# A nanobody against ribosomal protein S24e

The target is 30S ribosomal protein S24e from a Euryarchaeota archaeon.

Target sequence: MEVIERKENPMLDRVELQFRWDHPDSPTPSLTQMVEATAKAEPGSKKNLIFVKNVNTRFGMARTSGVAIVYGSEESASIEPRYVVERHKAAANSEPEAAVKPPEPPAKPPEAEDQDEEGGGD

Starting nanobody, numbered sequentially along the chain: QVQLVESGGGLVQAGGSLRLSCAASGSTFRILTEGWYRQAPGKERELVAAIYLLSGRTYYADSVKGRFTISRDNAKNTVYLQMNSLKPEDTAVYYCAAVNRRTEEYYWGQGTQVTVSS

Co-folded model of the target and the binder:
């Protein structure tokens, strides 16, 4: 994960990280993997206060981009919409680090991953 | 439904001090953060200092660190900005602000002028 831009929003008690993730020989990163990488990129942060949004995968480049929101407290994190919170909880409960999905048929994983990541579904 | 009233601005010589006050009234129980912004002529409004209501943690812009101190009196619902070692560059209209943690809505005071003469 590469942080392209880091913006502090002190009034909302959060840091906003625009990121890029190049994965030429790997599957599209999972939500949980992006949260873990964000925690490493922002020392002192807590995983339960990290929310990843606006995820977009460019399959021709094997590149995923998005925004990671890092809150300073549970009180401040309560402004996140419920569907975002539930999506992060579901991802954390269901995924070991490496295998969100069963092995897929030879269909292009980037295309399937883009739909899964961007479909906006929780 | 939050009203913010600033006071304490004025004219002061470089190297001097001022203390700004911001009294909050109304439905203040959902305020996440109170802070001070400033706007100099021809410039964008910038955040100078902030304080989180529950934790008491503070934030300062680099340009004021070590010179300004934000504090809060919870009993009076009042936030203070102690401004020491003032410079002509600190000349601006200072605005008190509060943000609602539920709605992310900002409430603004009317502003108070601070003028630092050399």
């Amino acid at each position: 994960m590469e942080v392209i831009e880091r913006k502090e929003n002190p009034m909302l008690d959060r840091v906003e990280l625009q990121f890029r993730w190049d994965h030429p020989d790997s599957p599209t990163p999972s939500l949980t993997q992006m949260v873990e990488a964000t925690a490493k990129a922002e020392p002192g942060s807590k995983k339960n206060l990290i929310f990843v949004k606006n995820v977009n995968t460019r399959f021709g480049m094997a590149r995923t981009s998005g925004v990671a929101i890092v809150y300073g407290s549970e009180e401040s994190a309560s402004i996140e919409p419920r569907y975002v919170v539930e999506r992060h909880k579901a991802a954390a409960n269901s995924e070991p680090e490496a295998a969100v999905k069963p092995p897929e048929p030879p269909a292009k994983p980037p295309e399937a991953e883009d739909q899964d990541e961007e479909g906006g579904g929780d | 439904q939050v009203q913010l009233v600033e006071s304490g601005g004025g004219l002061v010589q470089a190297g001097g001090s001022l203390r700004l006050s911001c009294a909050a009234s109304g439905s203040t129980f959902r305020i996440l953060t109170e802070g001070w912004y400033r706007q100099a002529p021809g410039k964008e409004r910038e955040l100078v200092a902030a304080i989180y209501l529950l934790s008491g943690r503070t934030y300062y812009a680099d340009s004021v660190k070590g010179r300004f101190t934000i504090s809060r009196d919870n009993a009076k619902n009042t936030v203070y900005l102690q401004m020491n070692s003032l410079k002509p560059e600190d000349t601006a209209v200072y605005y008190c602000a509060a943000v609602n943690r539920r709605t992310e809505e900002y409430y603004w005071g009317q502003g108070t002028q601070v003028t630092v003469s050399s």

All structures and binding changes described here come from computation, not experiment.

## CDR2

Q: What does Tyr52Leu + Arg57Lys do in the binder's CDR2?

A: It is predicted to strengthen binding and becomes the parent sequence. Tyr52 lies against target Pro10 and Asp13, hydrogen-bonding to the Pro10 backbone; the smaller Leu52 meets Asp13 and Glu75 instead. Lys57 keeps arginine's salt bridge to target Asp13 and adds a hydrogen bond to the Gly72 backbone. Binder Ser55 also gains hydrogen bonds to target Glu75. The loop may settle more closely, though neither mutation can be credited alone.

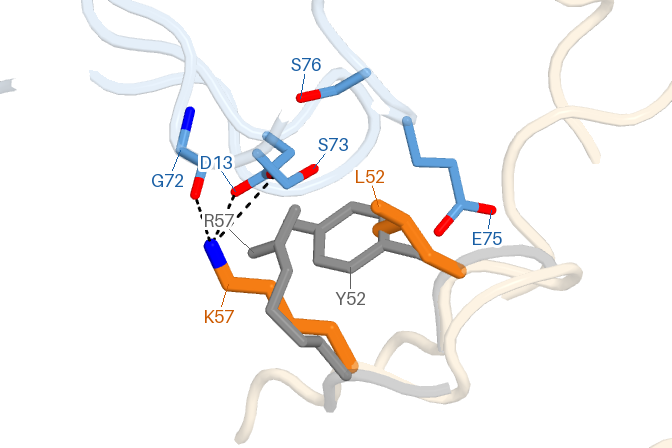
Tyr52Leu + Arg57Lys near target Asp13, Gly72 and Glu75, with the old binder overlaid on the new pose (old side chains gray, new orange, target residues blue). These views use one predicted model apiece and draw its polar contacts as dashes; the discussion ignores those that don't recur across predictions.

Q: What if Leu54Ala shortens a side chain in that loop?

A: Predicted binding is about the same, and the parent sequence stays. Leu54 rests on target Glu75 and bonds to it through its backbone, whereas alanine only grazes it. Binder Leu52 and Ser55 lose their Glu75 contacts too, but binder Arg101 gains a salt bridge there, which may compensate.

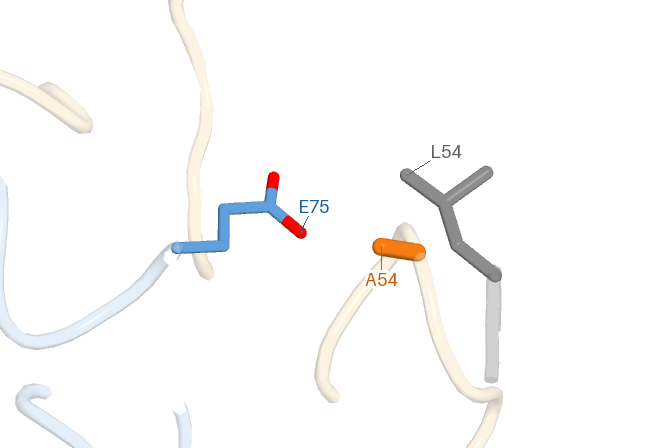
Leu54Ala beside target Glu75.

Q: How do the larger side chains of Leu52Phe + Leu54Arg fare?

A: The variant is expected to bind about equally well and is not kept. Phe52 extends leucine's contacts to target Met11 and Leu12. Arg54 retains the backbone bond to target Glu75 without the packing, and binder Leu32 and Glu104 leave target Leu12. Gains and losses seem to cancel.

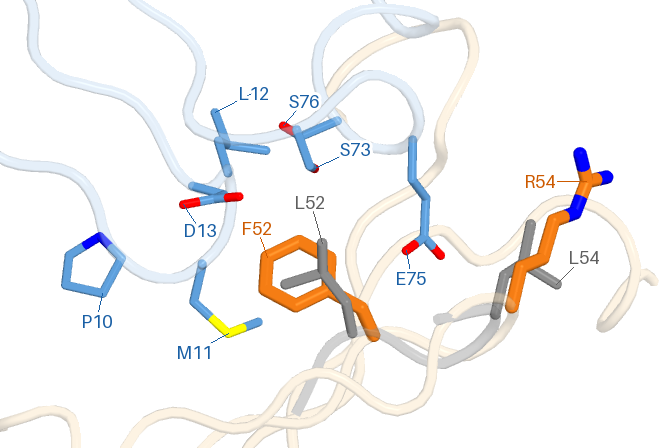
Leu52Phe + Leu54Arg with target Met11, Leu12, Asp13 and Glu75.

## CDR1 and its CDR2 neighbours

Q: Does reversing a CDR1 charge with Arg30Asp matter?

A: The design is predicted to bind better, so Asp30 is carried forward. The contacts do not explain why: neither residue touches the target consistently, and binder Glu104 even loses its contact with target Leu12.

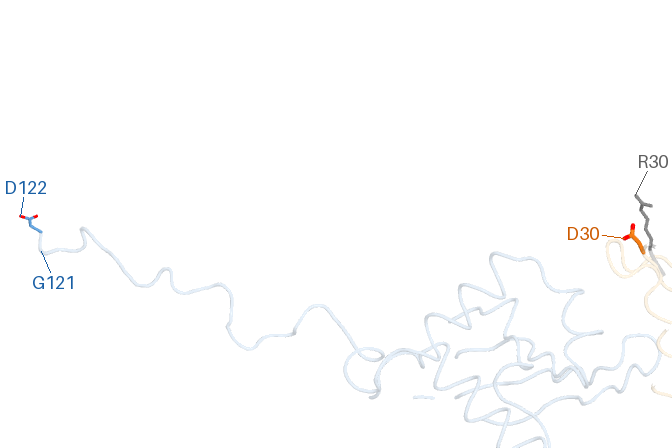
Arg30Asp with target Gly121 and Asp122.

Q: What follows from Gly35His + Tyr59Glu, spanning CDR1 and CDR2?

A: By the model, this variant is far less likely to bind. In the parent sequence, Gly35 brushes target Met11 and Tyr59 lies against target Pro10. The variant cannot be placed reliably, so its contacts are unknown. Histidine might crowd the methionine, or glutamate might poorly replace a ring against proline.

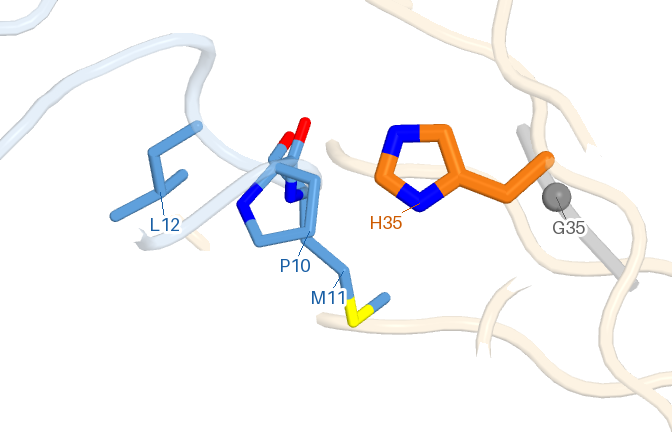
Gly35His near target Pro10, Met11 and Leu12.

Q: And Glu34Lys + Gly35Pro, both in CDR1?

A: This pair is also predicted to weaken binding greatly. Both original residues only skim target Met11, and the variant has no dependable bound structure. Proline restricts the backbone and lysine reverses a charge, so either could disturb the binder's local shape.

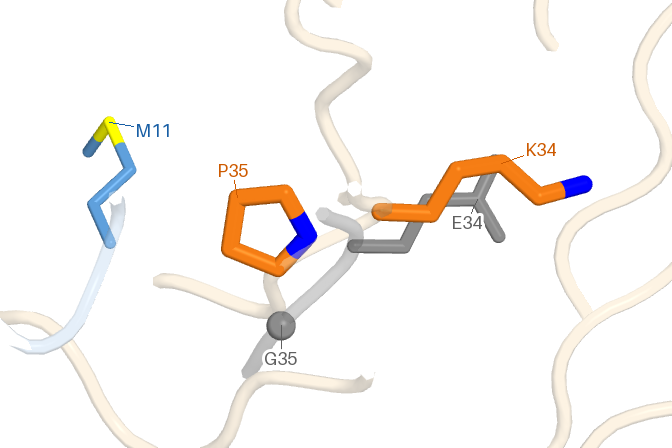
Glu34Lys + Gly35Pro beside target Met11.

Q: What does Ser55Arg do back in CDR2?

A: It is expected to make a weaker binder. Serine hydrogen-bonds to target Glu75 through backbone and side chain; arginine, despite its complementary charge, merely brushes target Ser73. Binder Leu32 and Leu52 also leave Glu75, and Leu54 loses its backbone bond there. Since Leu54Ala loses serine's bonds without a predicted penalty, the cost here may reflect wider, uncompensated loosening.

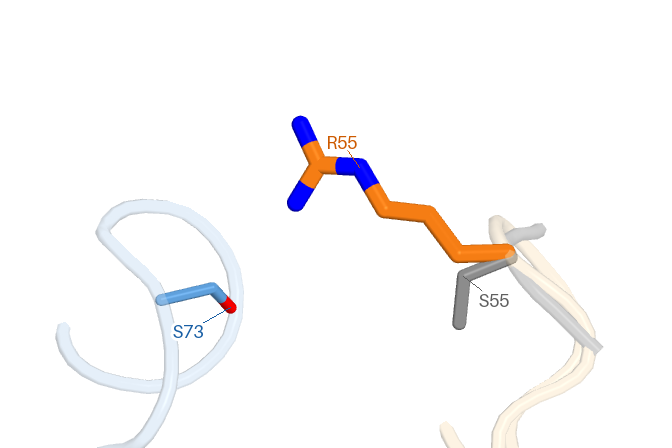
Ser55Arg near target Ser73, with the old binder overlaid on the new pose.

Q: How does phenylalanine fare in another CDR2 pairing, Leu52Phe + Tyr59Gly?

A: This design is predicted to bind much worse. Phe52 touches target Asp13 but not Glu75, and glycine gives up tyrosine's contact with target Pro10. Binder Lys57 loses packing on Asp13, although binder Tyr106 gains a hydrogen bond to target Asn9. Phe52 is tolerated in the earlier round, making the missing Tyr59 ring the likelier cause.

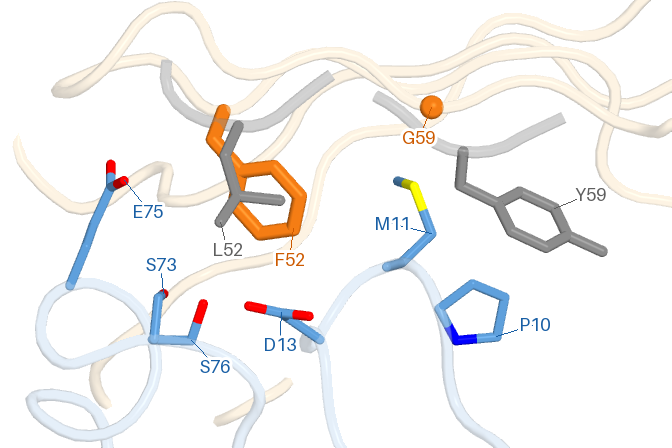
Leu52Phe + Tyr59Gly with target Pro10, Asp13 and Glu75.

## Around target Met11

Q: What happens when binder position 35 changes alone, as Gly35Glu?

A: The model finds binding far less likely and gives no trustworthy placement. Glycine, with no side chain, sits at the edge of target Met11. Histidine, proline and now glutamate all accompany large predicted losses, suggesting that the methionine needs the room glycine leaves.

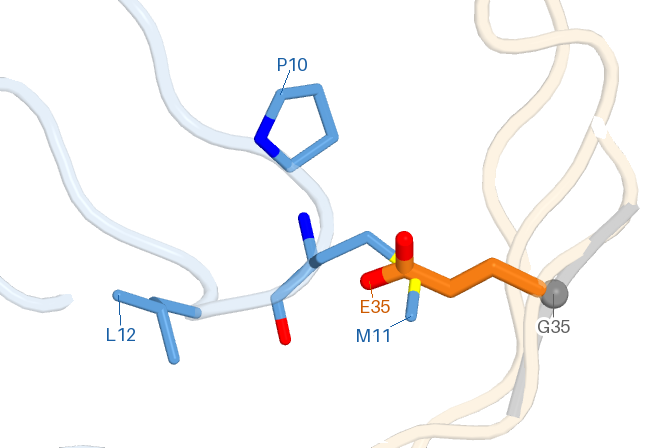
Gly35Glu near target Pro10, Met11 and Leu12, with the variant overlaid on the earlier design's pose.

Q: What about leucines in CDR1 and CDR3, with Thr33Leu + Tyr106Leu?

A: A much weaker binder is expected. Thr33 and Tyr106 both press against target Met11, and threonine also hydrogen-bonds to its backbone. The variant's arrangement is too uncertain to read. Leucine suits methionine chemically, so shape may be the problem, at either position.

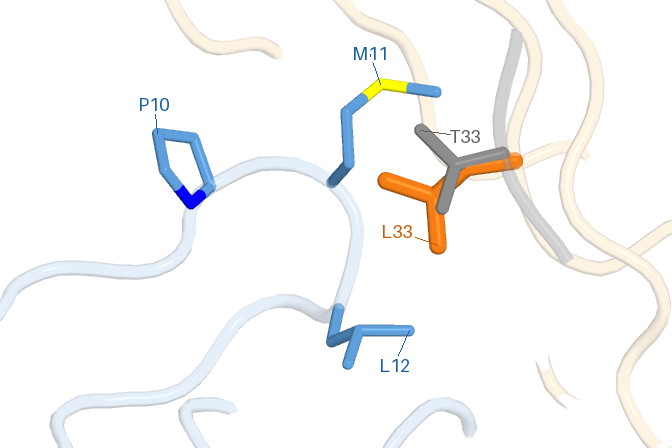
Thr33Leu beside target Pro10, Met11 and Leu12.

Q: What does Leu52Asn + Tyr106Phe do across CDR2 and CDR3?

A: It is predicted to weaken binding sharply. Phe106 still meets target Met11, but polar Asn52 trades leucine's packing on target Asp13 and Glu75 for glancing contact with Asp13 and Ser76. Binder Leu32 leaves target Glu75 and Ile79, and Leu54 loses its backbone bond. This points toward position 52, without clearing Phe106.

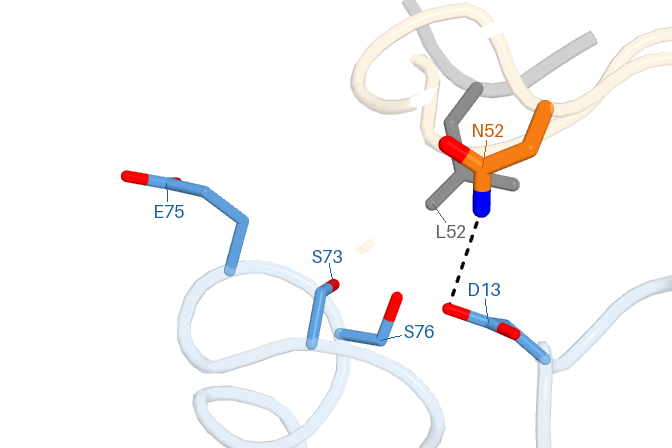
Leu52Asn with target Asp13, Glu75 and Ser76.

## Along the target helix

Q: How does an aromatic ring in CDR1, Leu32Phe, affect the design?

A: The variant is predicted to bind worse. Leu32 touches target Leu12 and the helical residues Glu75, Ser76 and Ile79. Phenylalanine keeps all but Glu75, while binder Leu52, Leu54 and Ser55 also lose interactions with that glutamate. The ring may nudge the helix away from CDR2.

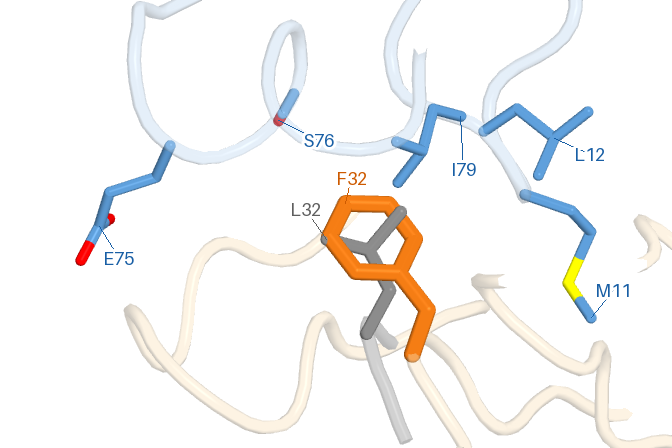
Leu32Phe among target Leu12, Glu75, Ser76 and Ile79.

Q: What about Glu104Asp, which preserves a charge in CDR3?

A: It is expected to be a weaker binder. Glu104 forms a salt bridge with target Arg14 and leans on Ile79. Aspartate, one methylene shorter, loses the bridge and scarcely reaches Ile79. Length appears to matter alongside charge.

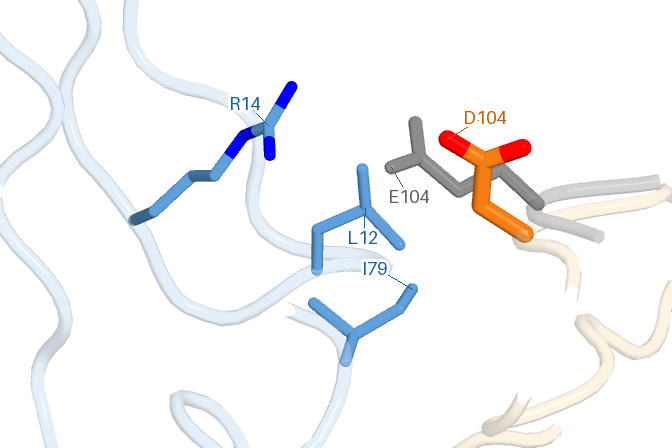
Glu104Asp near target Leu12, Arg14 and Ile79.

Q: Suppose both positions change, as Leu32Tyr + Glu104Tyr?

A: Binding is predicted to be much worse. Tyr32 adds a hydrogen bond to target Ser76, and Tyr104 bonds to the backbone of target Ile79. However, the Arg14 salt bridge disappears, and binder positions 32, 52 and 54 lose interactions with target Glu75. The new bonds apparently cannot offset losses resembling those of the previous two rounds.

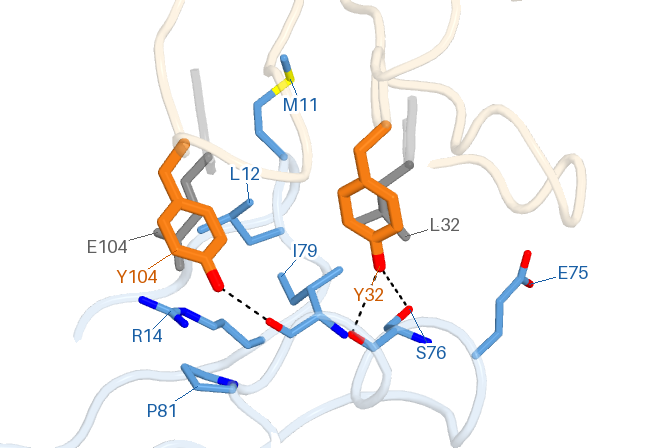
Leu32Tyr + Glu104Tyr with target Arg14, Glu75, Ser76 and Ile79.

Q: What comes of making CDR2 more polar with Leu53Asn + Ser55Asp?

A: This design is far less likely to bind, by the model. Leu53's light touch on target Glu75 and Ser55's hydrogen bonds vanish, and neither replacement finds a lasting partner. Binder Leu32 and Leu52 also lose packing on the helix. Repulsion between Asp55 and Glu75 is plausible, though not isolated here.

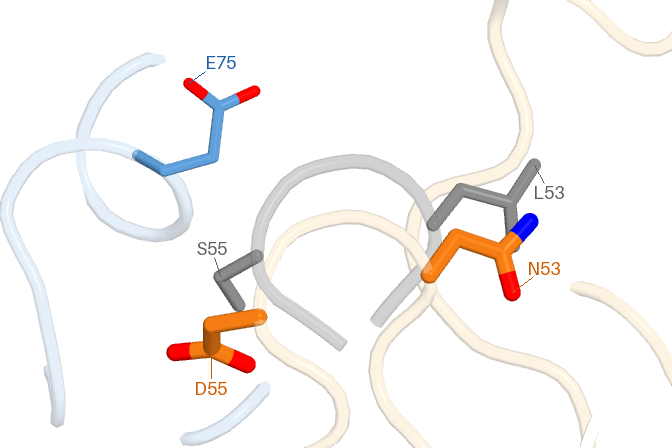
Leu53Asn + Ser55Asp beside target Glu75.

Q: How does Thr33Val + Leu53Arg fare, in CDR1 and CDR2?

A: It is predicted to strengthen binding, and both mutations join the parent sequence. Valine loses threonine's hydrogen bond but keeps its branched shape against target Met11, which binder Ala50 now also touches. Arg53 bonds through its backbone to target Glu75, which leucine only grazes. Binder Glu104 regains target Leu12, while binder Leu32 leaves it and Leu52 leaves target Asp13. A more hydrophobic pocket, a firmer hold on Glu75, or both could account for the gain.

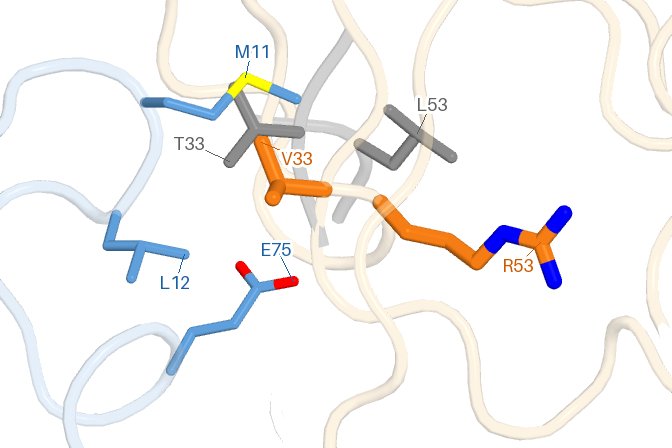
Thr33Val + Leu53Arg with target Met11, Leu12 and Glu75.

## The whole interface

The best design carries Arg30Asp + Thr33Val + Tyr52Leu + Leu53Arg + Arg57Lys. It is predicted to bind far better than the starting nanobody, and its interface is modelled with confidence.

Final sequence: QVQLVESGGGLVQAGGSLRLSCAASGSTFDILVEGWYRQAPGKERELVAAILRLSGKTYYADSVKGRFTISRDNAKNTVYLQMNSLKPEDTAVYYCAAVNRRTEEYYWGQGTQVTVSS

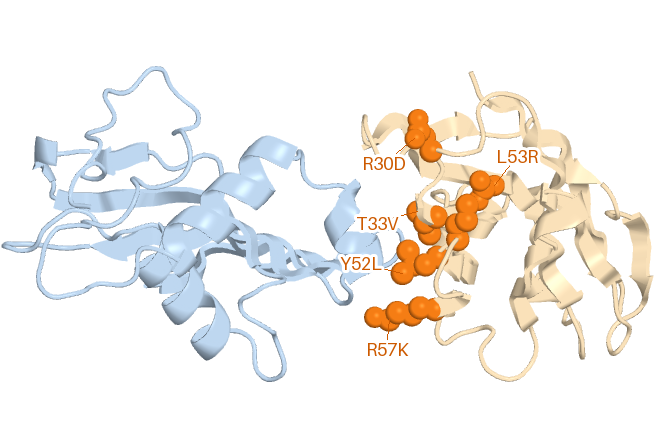
The final complex, with the target pale blue, the binder pale orange and side chains that differ from the start as orange spheres.

What does this target want from a binder? The predictions favor a hydrophobic cradle for target Pro10, Met11 and Leu12, built from binder Val33, Tyr37, Leu47, Ala50, Tyr59, Val99 and Tyr106, with Gly35 apparently leaving room. At the target helix they favor leucines at binder positions 32 and 52, with Ser55 and the backbone of residues 53 to 55 hydrogen-bonding to target Glu75. They also favor charged side chains that reach their partners: binder Lys57 for target Asp13, and binder Glu104 for target Arg14. Binder Asp30 helps for reasons the contacts leave open, and position 54 appears tolerant.

In the binder, the predictions argue against replacing Gly35, putting a ring at 32 or arginine at 55, and shortening Glu104. With less certainty, because these mutations come in pairs, they also discourage removing the rings at 59 and 106, or placing leucine at 33, asparagine at 52 or an acid at 55.